# Fitting a helical minibinder to a T9SS sorting domain

A surface that mixes exposed hydrophobic groups, backbone hydrogen-bonding sites and charges of both signs poses a chemical problem: a binder must cover the greasy parts while replacing the water it strips from the polar ones. The target here, a bacterial T9SS type A sorting domain-containing protein, presents such a surface to a 94-residue minibinder. All structures and binding outcomes below are a computer model's predictions, not measurements.

Target sequence: NDKESRLSVYPSFVDHEVNIKGIPQTDSPTKIYIFNSSGEVLYIKEVYDNKQITVDCSGFNAGVYFVKVVSGNISMSERFIKK

Starting binder: SLRAKQQMKLLKQLIKVMKKSAKQVDDAIIKAAFKVSARRSKQIIKEIAEGGDEEDVNEEITGILQDVNALKKYASKKNKKKLEKLVKKLKKLQ

Predicted starting complex, target first:
């Protein structure tokens, strides 16, 4: 019962890297998207496990970003601020 | 547990100060950062209340403390002191 039903994105005020944890385990592959406030997708990754992911945000402009995780019928989102 | 109750109490105080600081800041990015960190703190309180894993909670609190340490310089002098005190207390509970 170590299943995490909540997406954890930290830190929230990001310099270089953001950590994404709590990815749901389903029978479907999981897609992870990061997009800016204009809806531009800057990162896409497809994963087949629930391991923690670290994303290099060094090239992202300062602003608000959204992490979206889609797996089967499950869709979760969180946001972070890039410095 | 007593530790869990104290963590929730301190996070509630942290949320108050972060929300106040967000209102006092004109920079849109810094204001948003205070608001997002406050919302994450609320989520952590809920996780603690629901019996969430202690190591997961500690990692998330560490993330909040990193946010606060980066943001406190944008707070008023009064609120910066409050934030520093809360960081110290939360670190002691980890």
């Amino acid at each position: 019962n170590d299943k995490e039903s909540r997406l954890s994105v930290y830190p929230s005020f990001v310099d270089h890297e953001v950590n994404i944890k709590g990815i749901p385990q389903t029978d479907s592959p999981t897609k992870i998207y990061i997009f800016n406030s204009s809806g531009e997708v800057l990162y896409i990754k497809e994963v087949y496990d629930n391991k923690q992911i670290t994303v290099d945000c060094s090239g992202f402009n300062a602003g608000v970003y959204f992490v979206k995780v889609v797996s089967g019928n499950i869709s979760m989102s969180e946001r972070f601020i890039k410095k | 547990s007593l530790r869990a109750k104290q963590q929730m109490k301190l996070l509630k105080q942290l949320i108050k100060v972060m929300k106040k600081s967000a209102k006092q800041v004109d920079d849109a990015i810094i204001k948003a950062a205070f608001k997002v960190s406050a919302r994450r703190s609320k989520q952590i309180i809920k996780e603690i209340a629901e019996g969430g894993d202690e190591e997961d909670v500690n990692e998330e609190i560490t993330g909040i403390l990193q946010d606060v340490n980066a943001l406190k310089k944008y707070a008023s002098k009064k609120n910066k002191k409050k934030l520093e005190k809360l960081v110290k207390k939360l670190k002691k509970l980890q």

At the start, binder helices 2 and 3 gather nonpolar side chains around the target's Phe13 and Ile81, while acidic ones reach its Arg6, Ser12 and Lys21. Each variant is made from, and compared with, the best design so far, called the baseline. Mutations are always in the binder.

## Helix 3 and the target loop

Changing Gln66 to Met leaves the modelled likelihood of binding about the same. Glutamine only grazes target Pro11, whereas methionine rests against it, but the added contact brings no evident benefit and is not kept.

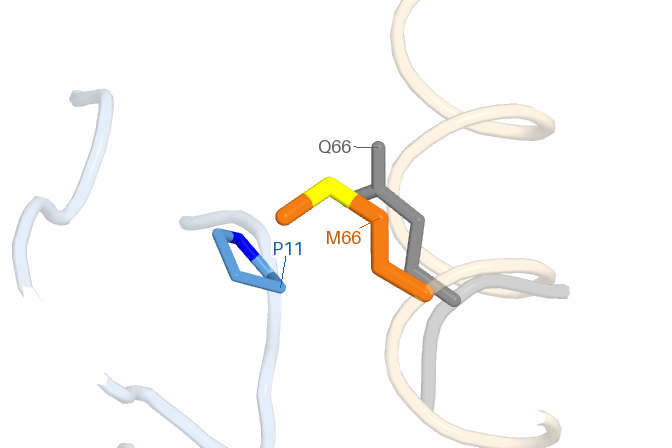
Gln66 to Met beside target Pro11, with the old side chain gray, the new one orange and the target blue. Each close-up shows one of several predicted models, with close polar atoms joined by dashes; the text goes by what most predictions agree on, which may be fewer bonds.

Combining Asp67 to Gln with Ala70 to Val makes binding far less likely, by the model. In the baseline, Asp67 hydrogen bonds to target Ser12 and to the backbone of Ser12 and Phe13, and Ala70 lies against that phenylalanine. The variant has no reliable pose, so lost hydrogen bonds and crowding by valine both remain possible causes.

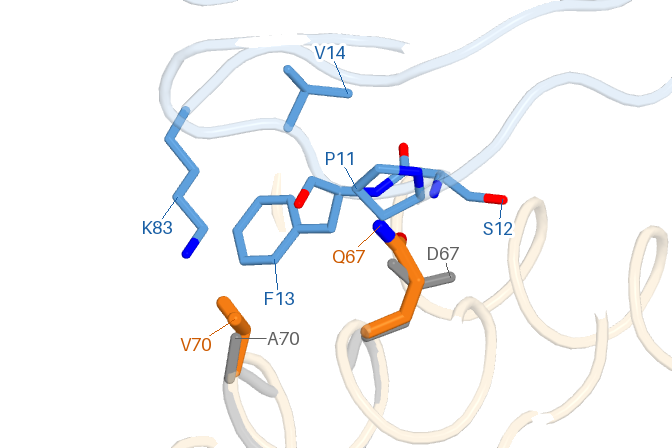
Asp67 to Gln and Ala70 to Val, laid onto the earlier pose, with target Pro11, Ser12, Phe13, Val14 and Lys83.

With Ala70 to Gly alone, the model finds the design more likely to bind. Alanine's packing against target Phe13 gives way to faint contact with Phe13 and Lys83. Removing the methyl group may let the helix settle against the loop, although the contacts do not establish this. Gly70 enters the baseline.

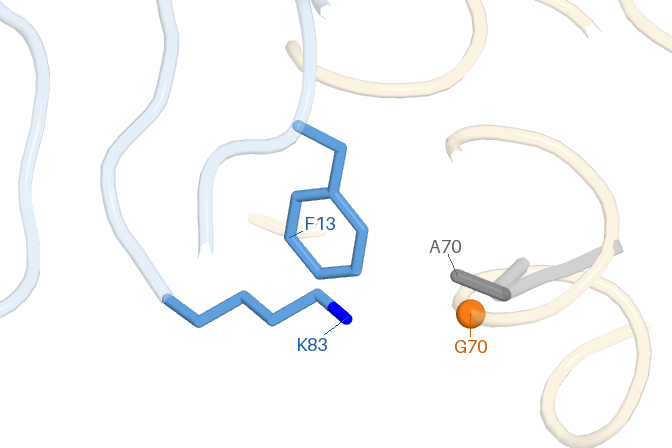
Ala70 to Gly near target Phe13 and Lys83.

## Polar contacts across both helices

The variant carrying Ile29 to Ala and Glu59 to Arg is far less likely to bind, the model predicts. Ile29 only brushes target Gly63 and Ile81 in the baseline, while Glu59 hydrogen bonds to target Tyr10 and forms a salt bridge with Lys21. Arginine would plausibly repel that lysine, but no dependable pose emerges and neither mutation is isolated.

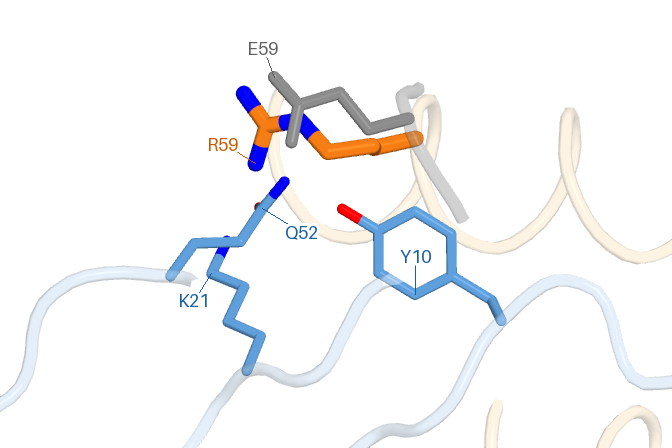
Glu59 to Arg with target Tyr10, Lys21 and Gln52.

Mutating Ser37 to Arg sharply lowers the predicted chance of binding. The small serine just reaches target Ser12, and the arginine variant cannot be placed with confidence. There is probably too little room here for a long, charged side chain.

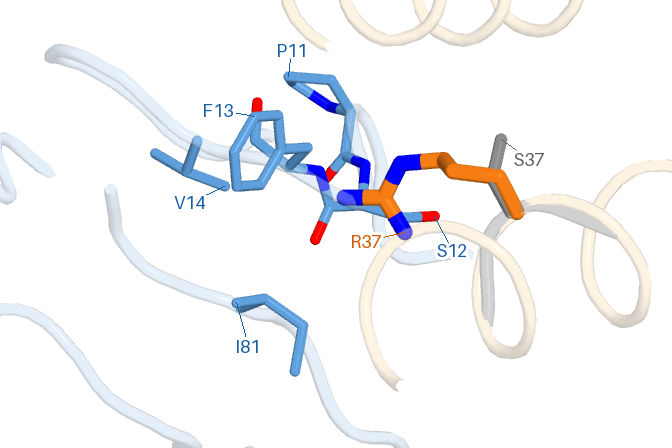
Ser37 to Arg, laid onto the earlier pose, with target Pro11, Ser12, Phe13, Val14 and Ile81.

For Asp67 to Met, the model judges binding far less likely. A carboxylate can accept hydrogen bonds from the backbone and serine hydroxyl of the target loop, a role methionine fills poorly. No trustworthy pose results, but both replacements of Asp67 are consistent with a need for that short, polar anchor.

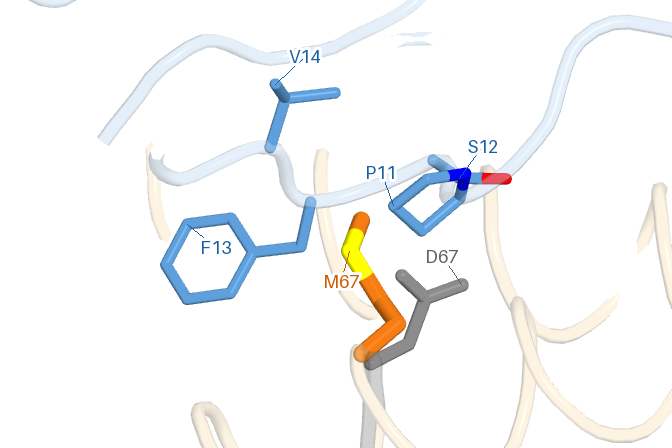
Asp67 to Met, laid onto the earlier pose, with target Pro11, Ser12, Phe13 and Val14.

Together, Arg40 to Glu and Lys46 to Glu make the design less likely to bind in the model. Arg40 hydrogen bonds to target Ser12 and the backbone of Val9 and Arg79, and pairs with target Glu78. Glu40 instead pairs with target Arg6, as binder Glu47 and Glu60 now do, while position 46 no longer holds a positive charge near that arginine. The new pairings apparently cannot replace the Arg40 network.

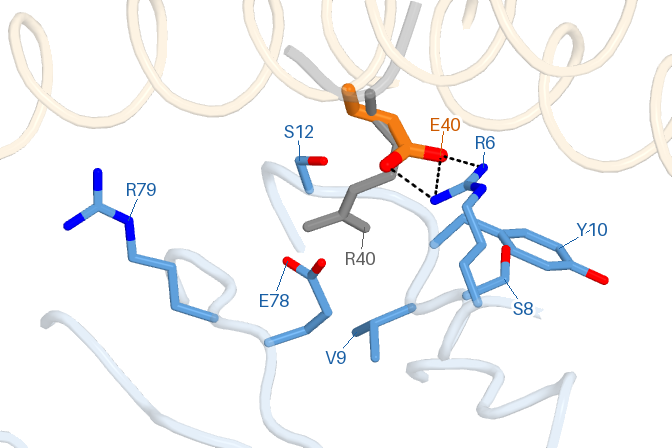
Arg40 to Glu among target Arg6, Val9, Ser12, Glu78 and Arg79.

Pairing Glu50 to Thr with Glu59 to Asp raises the computed likelihood of binding. Glu50 has no steady partner in the baseline, and Thr50 merely skims target Lys3. Asp59 retains the salt bridge to target Lys21 and the packing against Tyr10, but gives up the hydrogen bond to that tyrosine. The contacts do not explain the gain or assign it to either mutation. Both are carried forward.

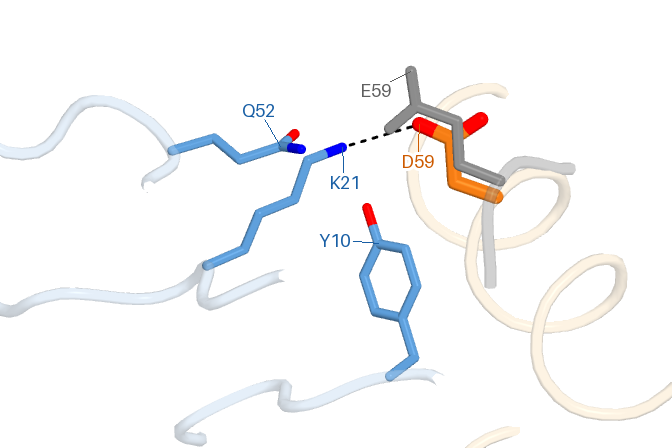
Glu59 to Asp with target Tyr10, Lys21 and Gln52.

A variant with Gln43 to Tyr and Gln66 to Ile is less likely to bind, by the model. Tyr43 hydrogen bonds to target Arg6 in place of glutamine's bond to target Glu78, and Ile66 sits against target Pro11. Since similar packing by Met66 is neutral, suspicion falls on position 43, though branched isoleucine may carry its own cost.

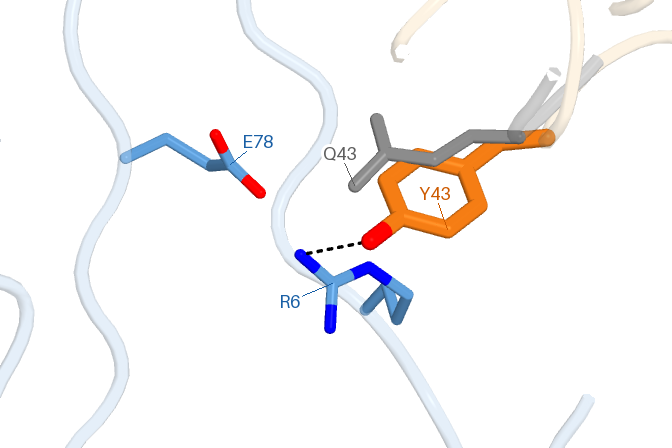
Gln43 to Tyr with target Arg6 and Glu78.

## The face of helix 2

Changing Arg40 to Trp makes predicted binding far less likely. The baseline arginine uses its guanidinium group to engage target Val9, Ser12, Glu78 and Arg79, whereas the variant finds no convincing pose. Neither tryptophan nor glutamate offers a positive charge with several hydrogen-bond donors, which seems to be what this site requires.

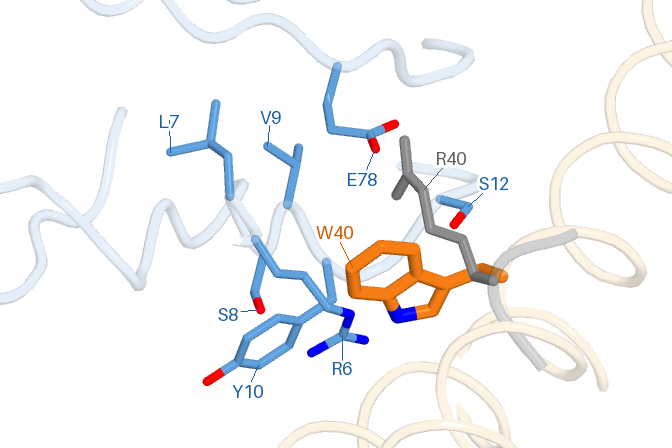
Arg40 to Trp among target Arg6, Ser8, Val9, Tyr10, Ser12 and Glu78.

After Lys46 to Thr, the model considers the design about as likely to bind as before. Neither side chain holds a lasting contact with the target, which fits this indifference. The baseline keeps lysine.

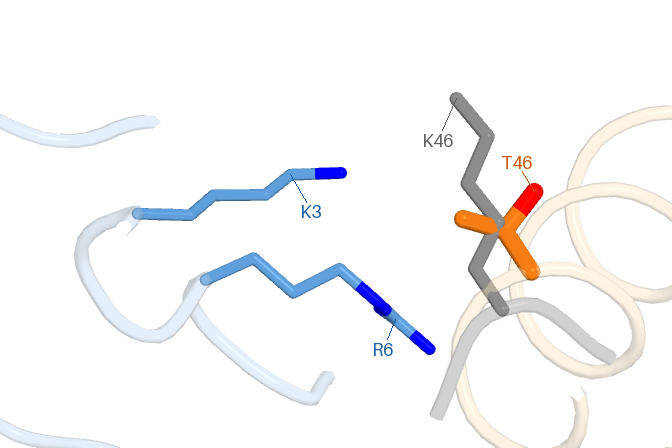
Lys46 to Thr with target Lys3 and Arg6.

Val36 to Glu yields a design that is more likely to bind, according to the model. Valine touches target Ser12, Arg79 and Ile81. Glutamate loses the Ile81 contact, keeps the others and adds a salt bridge to Arg79, an attraction that presumably outweighs its closeness to negatively charged target Glu78. Glu36 joins the baseline.

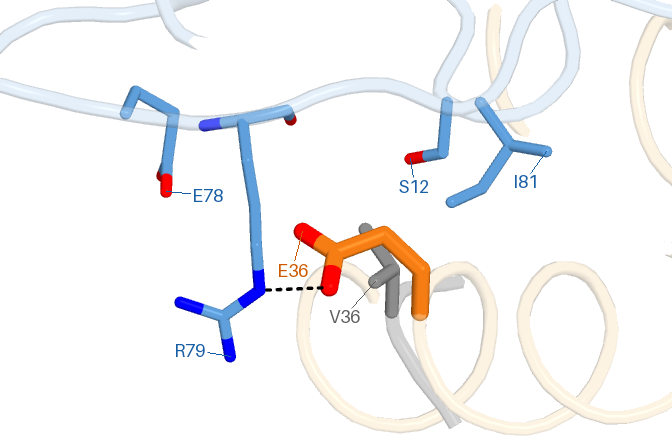
Val36 to Glu with target Ser12, Glu78, Arg79 and Ile81.

When Arg39 to Lys accompanies Ile44 to Arg, the modelled chance of binding falls steeply. Arg39 pairs with target Glu78 and lies along Arg79, but lysine sustains neither contact. Arg44 brings positive charge near target Arg6, which isoleucine only grazes. Binder Arg40 and Gln43 also lose their hydrogen bonds to target Ser12 and Glu78, respectively. Either mutation could contribute.

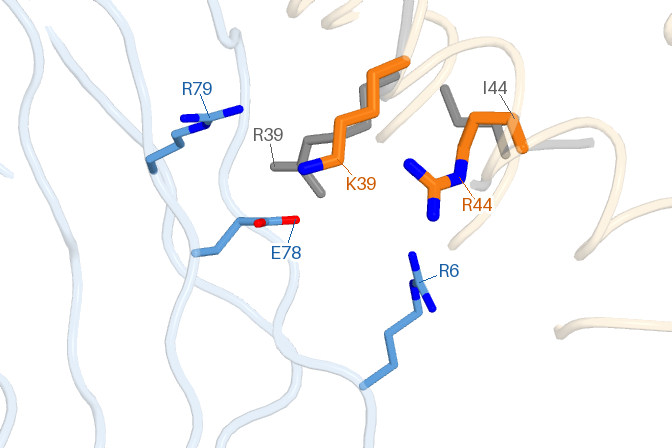
Arg39 to Lys and Ile44 to Arg with target Arg6, Glu78 and Arg79.

Glu47 to Gln makes no appreciable difference to the predicted likelihood of binding. A salt bridge to target Arg6 becomes a hydrogen bond with packing, and binder Glu60 loses its packing against target Tyr10. A neutral polar partner appears sufficient here, but the baseline retains Glu47.

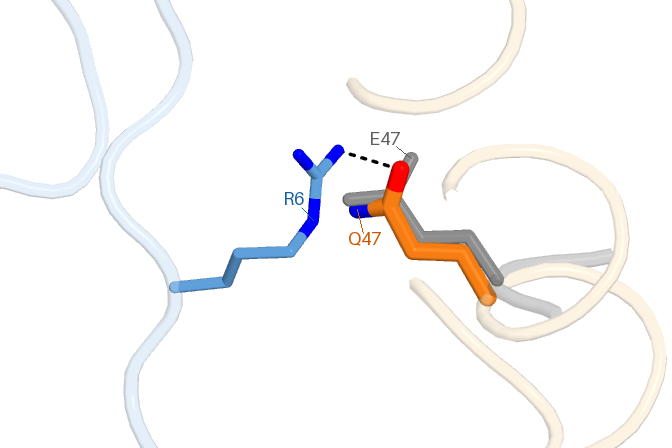
Glu47 to Gln beside target Arg6.

With Arg39 to Gln, binding is less likely in the model. Like lysine, glutamine fails to hold target Glu78 and Arg79, and the hydrogen bond from binder Arg40 to target Ser12 again disappears. This suggests that arginine's reach and flat guanidinium group matter beyond charge alone.

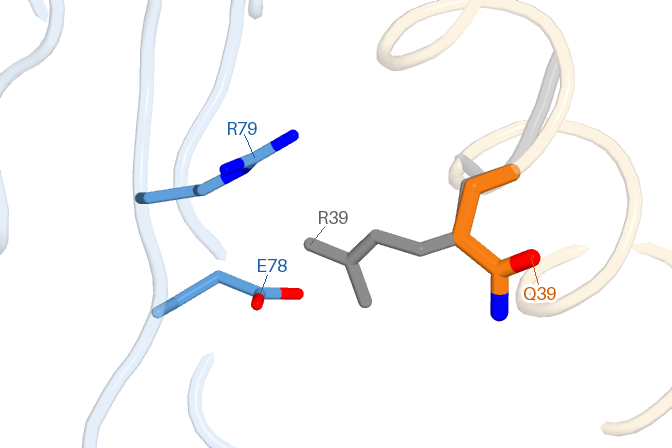
Arg39 to Gln with target Glu78 and Arg79.

The model rates Ala32 to Val as less likely to bind. Valine presses against target Ile81, which alanine scarcely reaches, and binder Arg40 gains packing against target Val9 and Ser12. However, Arg40 loses its hydrogen bond to that serine, and binder Ile29 no longer rests on target Gly63. The extra bulk may shift the helix at its neighbors' expense.

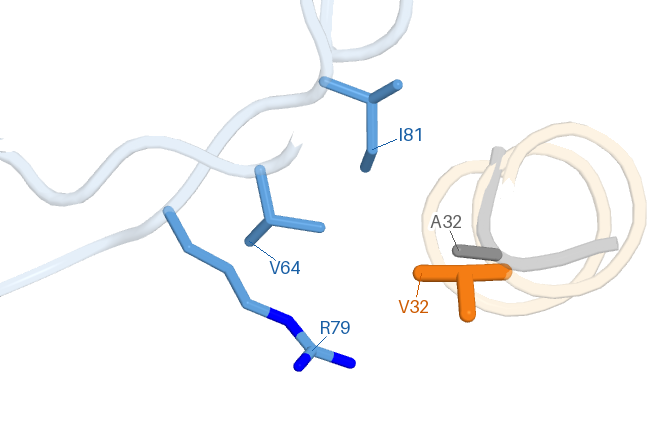
Ala32 to Val with target Val64, Arg79 and Ile81.

## The whole interface

The best design of the series carries Val36 to Glu, Glu50 to Thr, Glu59 to Asp and Ala70 to Gly. By the model, it is far more likely to bind than the start, and its interface is confidently predicted.

Final binder: SLRAKQQMKLLKQLIKVMKKSAKQVDDAIIKAAFKESARRSKQIIKEIATGGDEEDVNDEITGILQDVNGLKKYASKKNKKKLEKLVKKLKKLQ

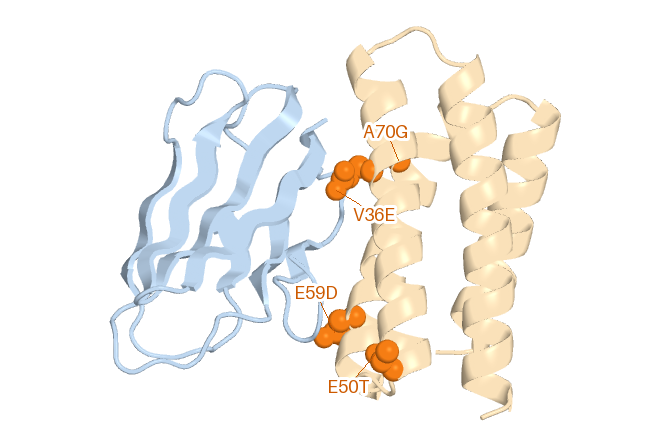
The final complex, with the target pale blue, the binder pale orange and side chains that differ from the start as orange spheres.

The predictions favor a binder with two polar anchors: Asp67 against the target's Ser12 and Phe13 loop, and Arg40 linking the target's backbone, Ser12 and Glu78. Around them, they favor Arg39 facing target Glu78, glutamate at 36 facing target Arg79, and an acid at 59 facing target Lys21. Binder Ile30, Ala33 and Leu71 cover target Phe13, while Asp56 and Glu60 add salt bridges, though none of these is varied here.

Small side chains are preferred at binder positions 32, 37 and 70, whereas Thr46, Gln47 and Met66 are tolerated without predicted gain. The changes to avoid are replacing the anchors or Arg39, adding bulk at the small positions and, more tentatively, placing positive charge beside the target's Arg6 or Lys21.